# Design review: a minibinder against a DDE-type integrase/transposase/recombinase from Bacilli

A tryptophan on a β-strand is the most distinctive residue of this site, on a DDE-type integrase/transposase/recombinase from Bacilli. Aliphatic and threonine side chains share the strands with it, and a lysine-rich loop lies alongside.

The target sequence, possibly a single domain of the protein: KKFKPGYSLSDHINRKNLIQTEPTKKNKVWSTDITYIPTQQGRDYLSTIMDRYTKKVIAWDLGKRMTVELVQKTLNKAIKSQDYPEAVILHSDQGSQYTSLEYEELLKYYGMTHSFSR

The starting binder, a helical design of 91 residues: NAEELKRFIEALIKILSSSSGKDLDKIKKVGKKILEKIAKNEDDEKDIKKAQLVANVLAIIIVEKLEEAGDTELAKKAEKIQDELAKLMRR

The two are predicted to dock like this:
Amino acid sequence: KKFKPGYSLSDHINRKNLIQTEPTKKNKVWSTDITYIPTQQGRDYLSTIMDRYTKKVIAWDLGKRMTVELVQKTLNKAIKSQDYPEAVILHSDQGSQYTSLEYEELLKYYGMTHSFSR
Amino acid sequence: NAEELKRFIEALIKILSSSSGKDLDKIKKVGKKILEKIAKNEDDEKDIKKAQLVANVLAIIIVEKLEEAGDTELAKKAEKIQDELAKLMRR
């Protein structure tokens, strides 16, 4: 039985893509990203979490800035919407909102492993 | 592939037009902006993939807002469109 490389503290200095194969059922791997959305007031940032198996978005939130609070709110919504699944891998880019200590601590709190794209 | 995505987004906007609410107007504008981007960049694979993602998000936003408004039948229609969008993204 092999360990997946992926642990919250060392992820700050050794951020790797942990997704070797696509998941075979829901709530195993989630992807998160921020997308730029034009609005009447100019531009908003849309934070999303998508299940990599179903390809359905399971949580979203809007903000005026790409903040840690925005992505934390989105994660909390995803966890609640899926009835607190265990051992989910979260895949993100290396944006500062996702590499922050606050975000890593939230992932650890939910028992999640953090995977990073290049 | 772009034509299917456009049809699904148009269907979502039509569902929104059957319901009232000021937050729904903002969502309609986002949907229209996605349609404009698709028409402009039909052959750009990266833009089409991004539009598919944003359309998936648009669908769940619409379902949530319609359920909040008590428009359960419209919410079910929007959810079926999200299912179709997810199928499109798996291809």
């Amino acid at each position: 039985k092999k360990f997946k490389p992926g642990y919250s503290l060392s992820d700050h200095i050794n951020r790797k893509n942990l997704i070797q194969t696509e998941p075979t059922k829901k709530n195993k791997v989630w992807s998160t990203d921020i997308t730029y959305i034009p609005t009447q007031q100019g531009r908003d940032y849309l934070s999303t979490i998508m299940d990599r198996y179903t390809k359905k978005v399971i949580a979203w939130d809007l903000g005026k800035r790409m903040t840690v609070e925005l992505v934390q709110k989105t994660l909390n919504k995803a966890i609640k919407s899926q009835d607190y699944p265990e051992a989910v891998i979260l895949h993100s880019d290396q944006g500062s909102q996702y590499t922050s200590l606050e975000y890593e601590e939230l992932l650890k709190y939910y028992g999640m492993t953090h995977s990073f794209s290049r | 592939n772009a034509e299917e995505l456009k049809r699904f987004i148009e269907a979502l906007i039509k569902i929104l037009s059957s319901s009232s609410g000021k937050d729904l107007d903002k969502i309609k504008k986002v949907g229209k902006k996605i349609l404009e981007k698709i028409a402009k960049n039909e052959d750009d694979e990266k833009d089409i993939k991004k539009a598919q993602l944003v359309a998936n998000v648009l669908a769940i936003i619409i379902v949530e807002k319609l359920e909040e408004a008590g428009d359960t039948e419209l919410a079910k229609k929007a959810e079926k469109i999200q299912d179709e969008l997810a199928k499109l993204m798996r291809r």

All structures here are predicted, and every effect comes from comparing computed interfaces, so nothing is measured. Each step makes swaps in the binder and compares the result with the reference, the best design so far. Swaps carry forward only when they produce a new reference.

Step 1. p.Asn56Met/p.Asp83Glu changes two residues facing the target's loop. Asn56, on helix 3, hydrogen-bonds to the backbone of target Lys55 and Val57, while Asp83, on helix 4, forms a salt bridge with target Lys56. The pair yields a binder predicted to grip less firmly than the reference. No reliable bound structure emerges. Methionine cannot replace the amide's hydrogen bonds, a plausible cost, though the longer acid may also contribute.

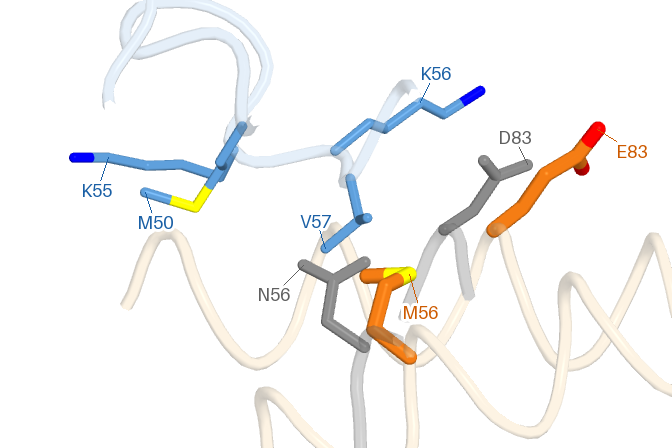
The p.Asn56Met/p.Asp83Glu swaps beside target Met50, Lys55, Lys56 and Val57, with old side chains in gray, new ones in orange and target residues in blue. These views use one predicted model apiece and draw its polar contacts as dashes; the text counts only contacts that most of the models share.

Step 2. p.Val30Ala/p.Ala86Gln alters a helix 2 valine with no lasting target contact and a helix 4 alanine resting against target Lys55. Versus the reference, the variant is predicted to bind far worse. Its placement is uncertain. Glutamine may crowd the loop, or the smaller residue at 30 may loosen the binder's own packing.

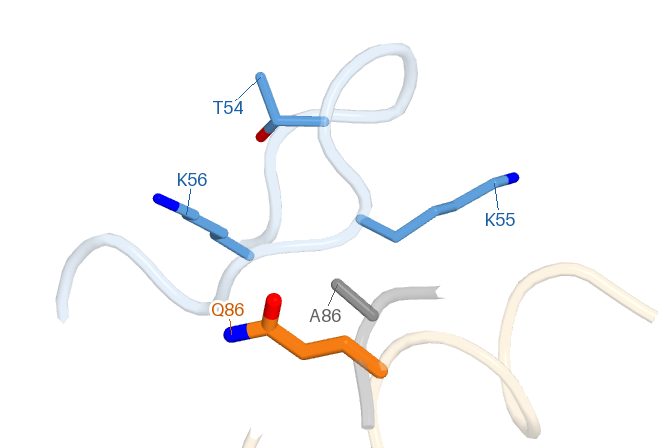
The p.Ala86Gln swap near target Thr54, Lys55 and Lys56.

Step 3. p.Ile61Tyr/p.Asp83Tyr puts rings in place of the helix 3 isoleucine touching target Trp60 and the aspartate paired with target Lys56. Carrying both, the binder is expected to bind much worse than the reference. The prediction settles on no clear arrangement. Added bulk and the missing negative charge are both possible causes.

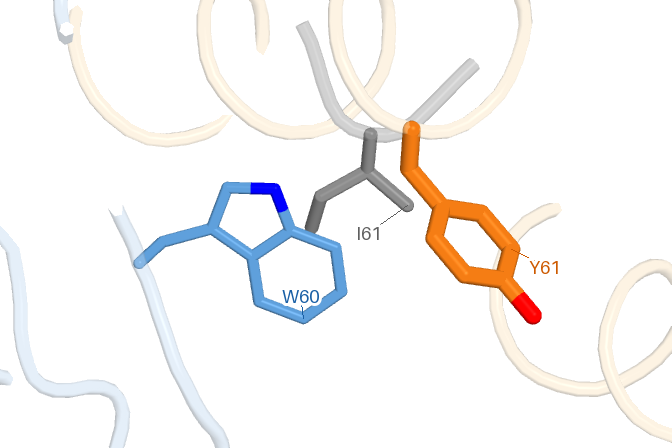
The p.Ile61Tyr swap next to target Trp60.

Step 4. p.Val57Trp/p.Asp83Gln replaces the same aspartate and the helix 3 valine nestled among target Leu46, Thr48, Val57 and Trp60. Under these swaps, predicted affinity moves sharply downward. The binder cannot be placed with confidence. An indole is probably too large for such an enclosed spot, and glutamine gives up the salt bridge.

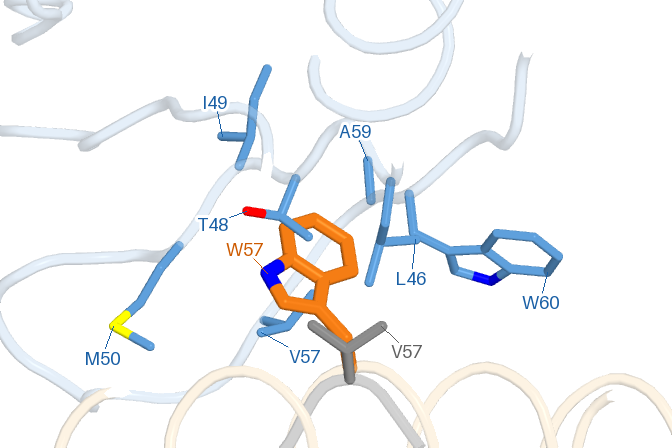
The p.Val57Trp variant laid onto the earlier design's pose, among target Leu46, Thr48, Ile49, Met50, Val57, Ala59 and Trp60.

Step 5. p.Val54Leu/p.Asn56Arg enlarges a helix 3 valine that grazes target Ile37 and the asparagine bonded to the loop backbone. The computed call on binding is strongly unfavorable. There is no dependable complex to inspect. Arginine would bring positive charge near target Lys55 and Lys56, which may be repulsive, but the leucine's share is unknown.

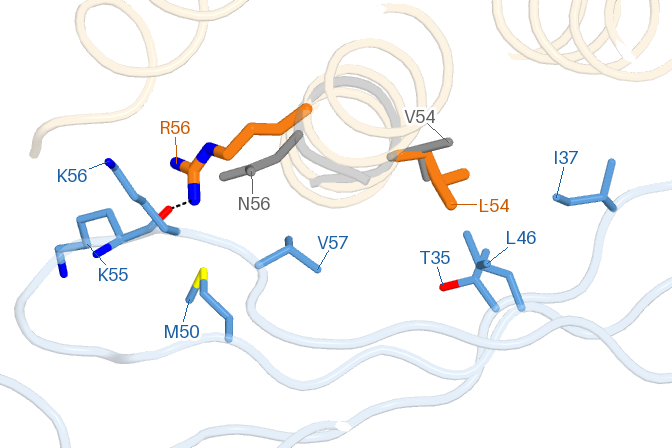
The p.Val54Leu/p.Asn56Arg swaps with target Thr35, Ile37, Leu46, Met50, Lys55, Lys56 and Val57.

Step 6. p.Asn56Gln/p.Ile60Gln lengthens that asparagine and replaces a helix 3 isoleucine lying against target Val57 and Ile58. With these swaps, the binder is predicted to grip better, and it becomes the reference. Gln56 keeps the backbone bonds, and Gln60 hydrogen-bonds to target Trp60 and the backbone of target Val57, although binder Val57 loses touch with its target namesake. Neutral amides both donate and accept hydrogen bonds, which probably suits this exposed backbone. Neither swap is tested alone.

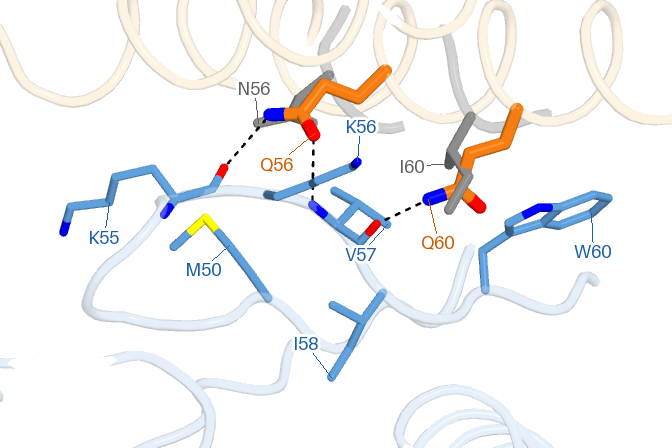
The p.Asn56Gln/p.Ile60Gln swaps facing target Met50, Lys55, Lys56, Val57, Ile58 and Trp60.

Step 7. p.Gln60Glu/p.Met89Asn changes the newly bonded glutamine and a helix 4 methionine lying on target Met50 and Lys55. This yields a binder modelled to grip far less firmly than the reference. Glu60 still bonds to target Trp60 but releases the backbone of target Val57, plausibly because a carboxylate cannot donate a hydrogen bond. Asn89 no longer reaches target Met50, and binder Gln82 also loses its hold on the loop.

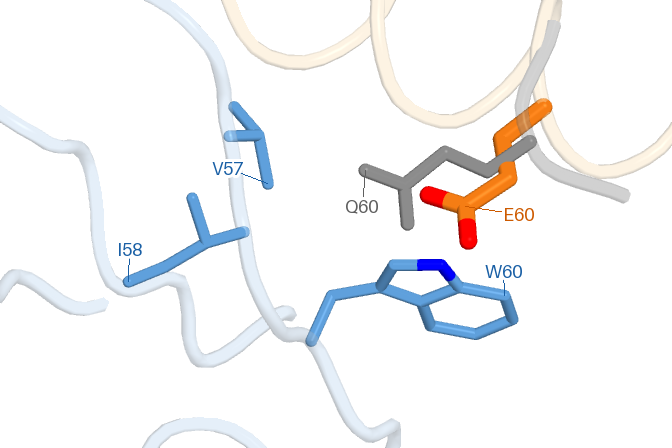
The p.Gln60Glu swap beside target Val57, Ile58 and Trp60.

Step 8. p.Val57Thr/p.Gln82Asn alters the valine against target Leu46 and Trp60, and a helix 4 glutamine that touches target Lys56 and bonds to the backbone of target Val57. Versus the reference, predicted binding is worse. Thr57 touches more neighbors, adding target Thr48 and Val57, but both Asn82 and binder Gln56 lose their bonds to that backbone. The shorter amide may fall out of reach, and a hydroxyl may sit poorly in a largely nonpolar patch.

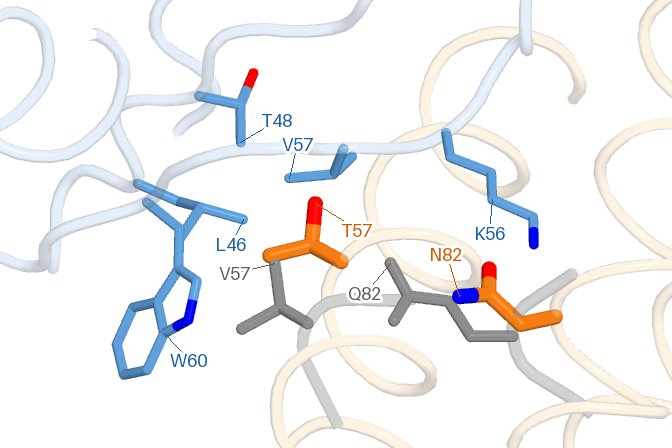
The p.Val57Thr/p.Gln82Asn swaps with target Leu46, Thr48, Lys56, Val57 and Trp60.

Step 9. p.Lys50Phe/p.Asp83Pro replaces a helix 3 lysine resting on target Thr35 and the aspartate paired with target Lys56. Carrying these, the binder is predicted to bind far worse than the reference. No trustworthy binding mode appears. Proline removes the charge and likely disrupts helix 4, so little can be concluded about the phenylalanine.

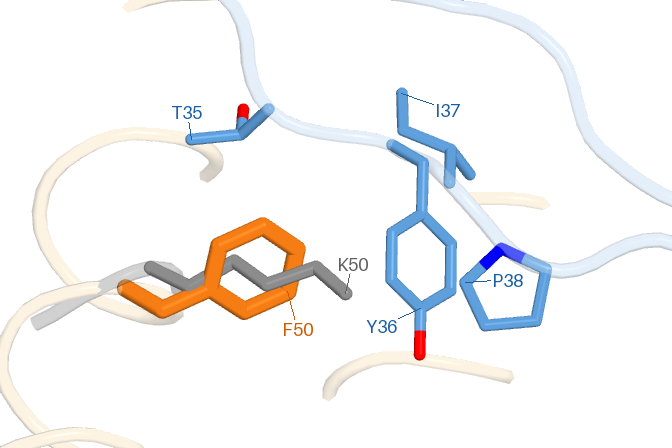
The p.Lys50Phe swap near target Thr35, Tyr36, Ile37 and Pro38.

Step 10. p.Lys33Tyr/p.Arg90Lys changes a helix 2 lysine that brushes target Gln40, and a helix 4 arginine that lies along target Thr54 and Lys55 and bonds to the former's backbone. Under this pair, computed affinity moves upward, giving a new reference. Tyr33 covers target Thr35 and Ile37, while Lys90 keeps only the Lys55 contact. Binder Lys26 now touches target Leu62, and binder Lys29 forms a salt bridge with target Asp44, despite approaching the like charge of target Lys64. Closer engagement of helix 2 may explain the gain, though the swaps are not separated.

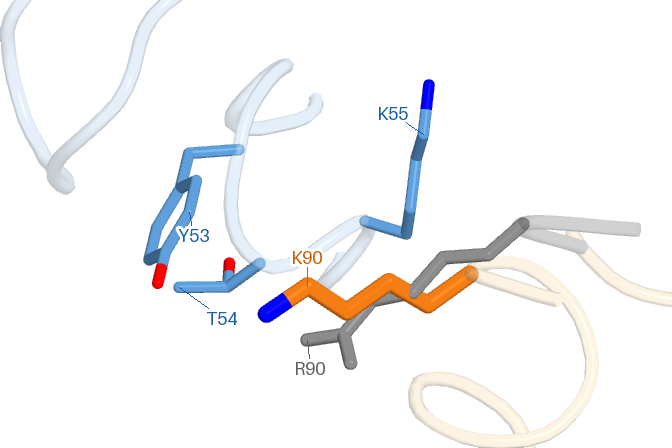
The p.Arg90Lys swap beside target Tyr53, Thr54 and Lys55.

Step 11. p.Lys26Tyr/p.Ile61Leu replaces the helix 2 lysine on target Leu62 and the isoleucine on target Trp60. The predicted effect on binding is unfavorable. Leu61 stays on the tryptophan, and Tyr26 adds contact with target Thr39 and a hydrogen bond to target Asp44. However, binder Lys29 loses its salt bridge and Tyr33 shifts from target Thr35 toward Pro38, so the new ring may displace more useful contacts than it adds.

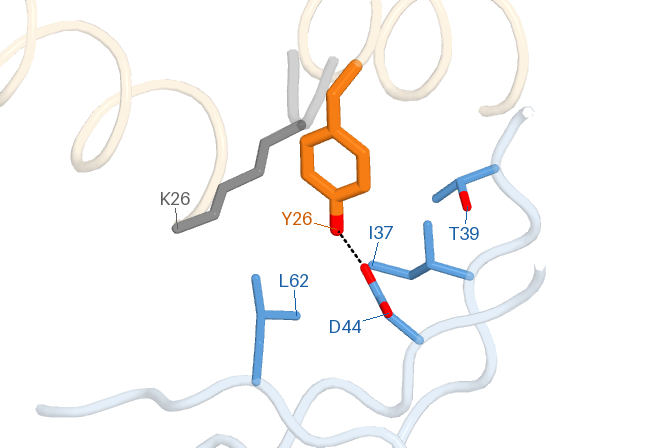
The p.Lys26Tyr swap, with the old binder laid onto the new pose, near target Ile37, Thr39, Asp44 and Leu62.

Step 12. p.Val54Ile/p.Ile61Leu changes a valine that now rests on target Leu46, together with the isoleucine on target Trp60. With these swaps, the binder is expected to grip worse than the reference. Leu61 holds its contact, but Ile54 only skims target Ile37 and Leu46, and binder Lys26 and Lys29 lose their partners. As with leucine in step 5, position 54 may lack room for anything beyond valine.

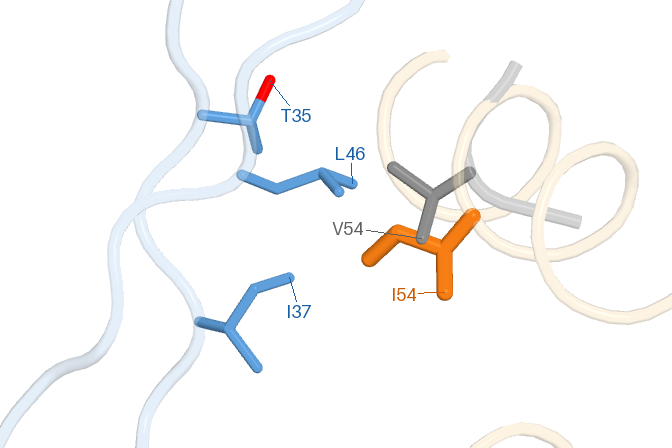
The p.Val54Ile swap by target Thr35, Ile37 and Leu46.

Step 13. p.Asp83Gly/p.Ala86Thr alters two helix 4 residues that meet target Lys56, one by charge and one by packing. This yields a binder predicted to grip much less firmly than the reference. Gly83 makes no lasting contact, Thr86 touches target Lys55 instead, and the salt bridge from binder Lys29 disappears too. Losing the acid is a likely cost, and glycine may also weaken the helix.

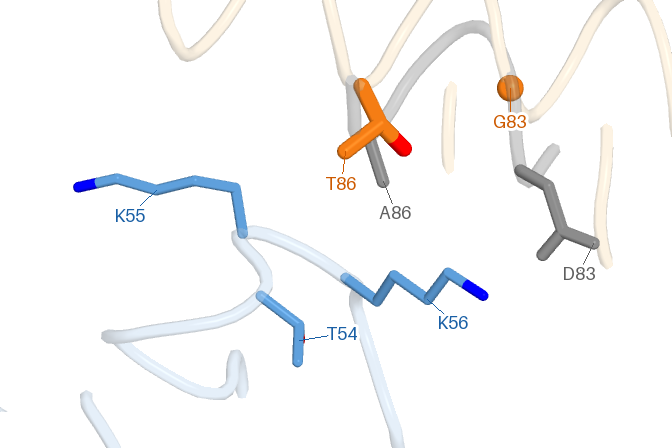
The p.Asp83Gly/p.Ala86Thr swaps facing target Thr54, Lys55 and Lys56.

Step 14. p.Gly21Val/p.Ile61Leu pairs a loop glycine that has no persistent target contact with the isoleucine on target Trp60. Versus the reference, this variant is predicted to bind better, and it takes over that role. Val21 stays off the target and Leu61 stays on the tryptophan, while binder Lys26 eases off target Leu62 and binder Leu53 leaves target Met50. These contacts do not explain the gain. Valine might stiffen the loop, and Leu61, also present in steps 11 and 12, does not guarantee improvement.

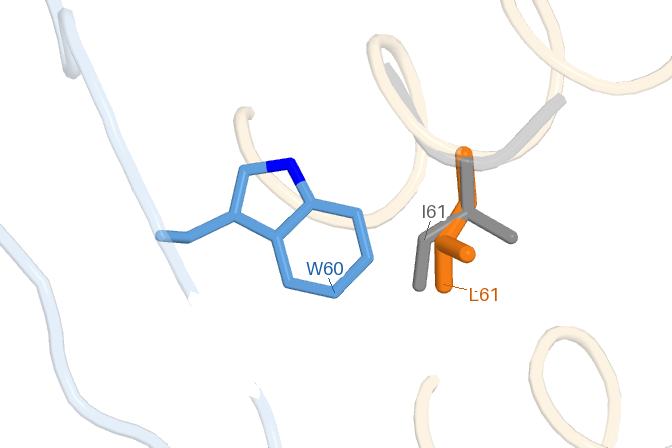
The p.Ile61Leu swap against target Trp60.

Step 15. p.Asp44Asn/p.Leu85Val changes a binder loop residue and a helix 4 residue, neither in regular contact with the target. Carrying them, the binder is modelled to bind about like the reference, which is retained. Both new side chains remain off the interface, consistent with the neutral result. Binder Lys26 regains target Leu62, while binder Met89 loses target Met50.

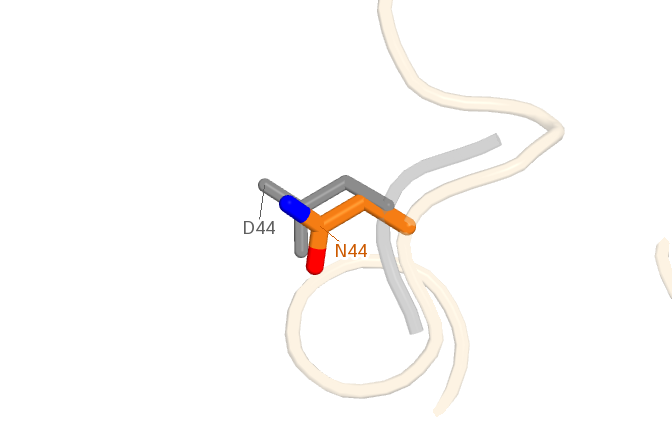
The p.Asp44Asn swap in the binder, with no target residue close enough to draw.

Step 16. p.Lys26Tyr/p.Lys87Glu replaces the lysine now just brushing target Leu62 and a helix 4 lysine with no stable target contact. Under these swaps, predicted affinity moves downward. Tyr26 lies on target Thr39 and Leu62, and Glu87 finds no partner. As in step 11, binder Lys29 loses target Asp44 and Tyr33 leaves target Thr35. The repeat casts suspicion on the tyrosine, although the same shift occurs without it in step 13.

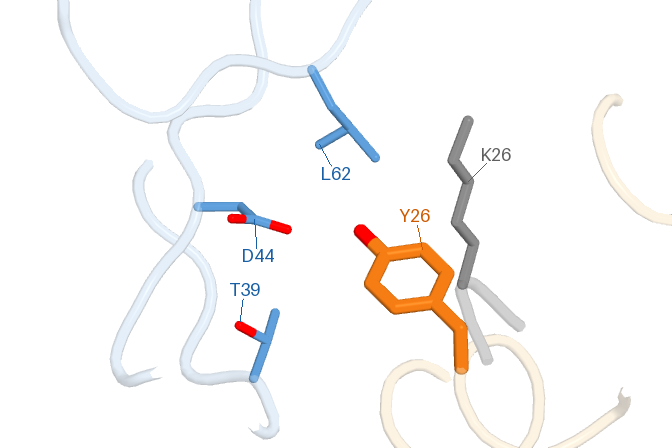
The p.Lys26Tyr swap near target Thr39, Asp44 and Leu62.

Step 17. p.Leu16Ala/p.Leu53Ile changes a helix 1 leucine off the interface and a helix 3 leucine against target Thr48 and Val57. The computed call on binding is unfavorable. Ile53 keeps target Thr48 but trades Val57 for Met50, and binder Lys29 and Tyr33 slip as in step 16. The β-branched side chain may fit less well, or Ala16 may leave a cavity within the binder.

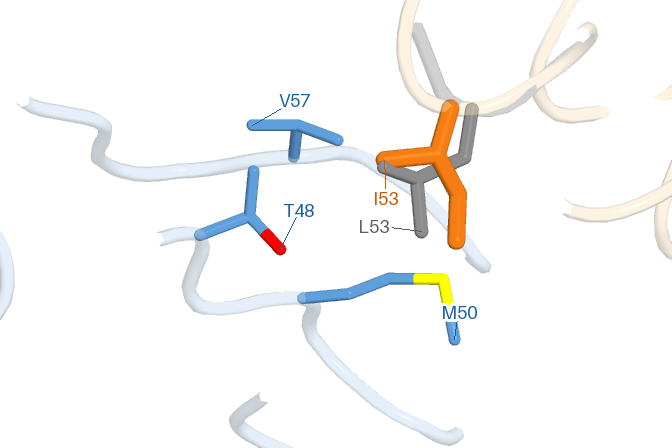
The p.Leu53Ile swap with target Thr48, Met50 and Val57.

The best design overall comes from step 14 and carries p.Gly21Val/p.Lys33Tyr/p.Asn56Gln/p.Ile60Gln/p.Ile61Leu/p.Arg90Lys. It is predicted to bind far better than the start, with a confidently modelled interface.

Its sequence: NAEELKRFIEALIKILSSSSVKDLDKIKKVGKYILEKIAKNEDDEKDIKKAQLVAQVLAQLIVEKLEEAGDTELAKKAEKIQDELAKLMKR

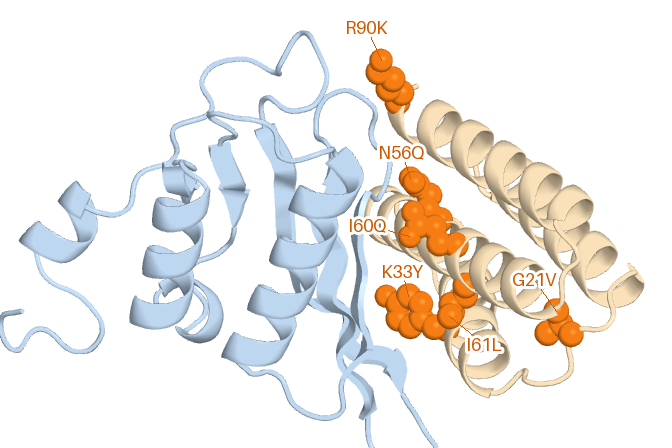
The whole final complex, with the target in pale blue, the binder in pale orange and side chains that differ from the start as orange spheres.

The predictions favor a compact nonpolar center bordered by polar contacts. On helix 3, binder Leu53, Val54, Val57 and Leu61 cover target Leu46, Thr48, Val57 and Trp60. Neutral amides at binder 56, 60 and 82 bond to the backbone of target Val57, with Gln56 also reaching the backbone of target Lys55 and Gln60 reaching target Trp60. Helix 4 meets target Lys56 with an acid at 83 and a small residue at 86, while binder Met89 lies on target Met50 and binder Lys90 bonds to the backbone of target Tyr53. Across the strands, the favored design lays a ring at binder 33 over target Thr35 and Ile37, and pairs binder Lys29 and Lys50 with target Asp44 and Asp33, respectively.

The predictions disfavor replacing binder Asp83, enlarging binder 54, 57 or 86, putting tyrosine at 26 or 61, shortening Gln82, and exchanging the amides at 56 and 60 for charged or nonpolar side chains. Every swap comes with a partner, so these preferences are inferences rather than isolated effects.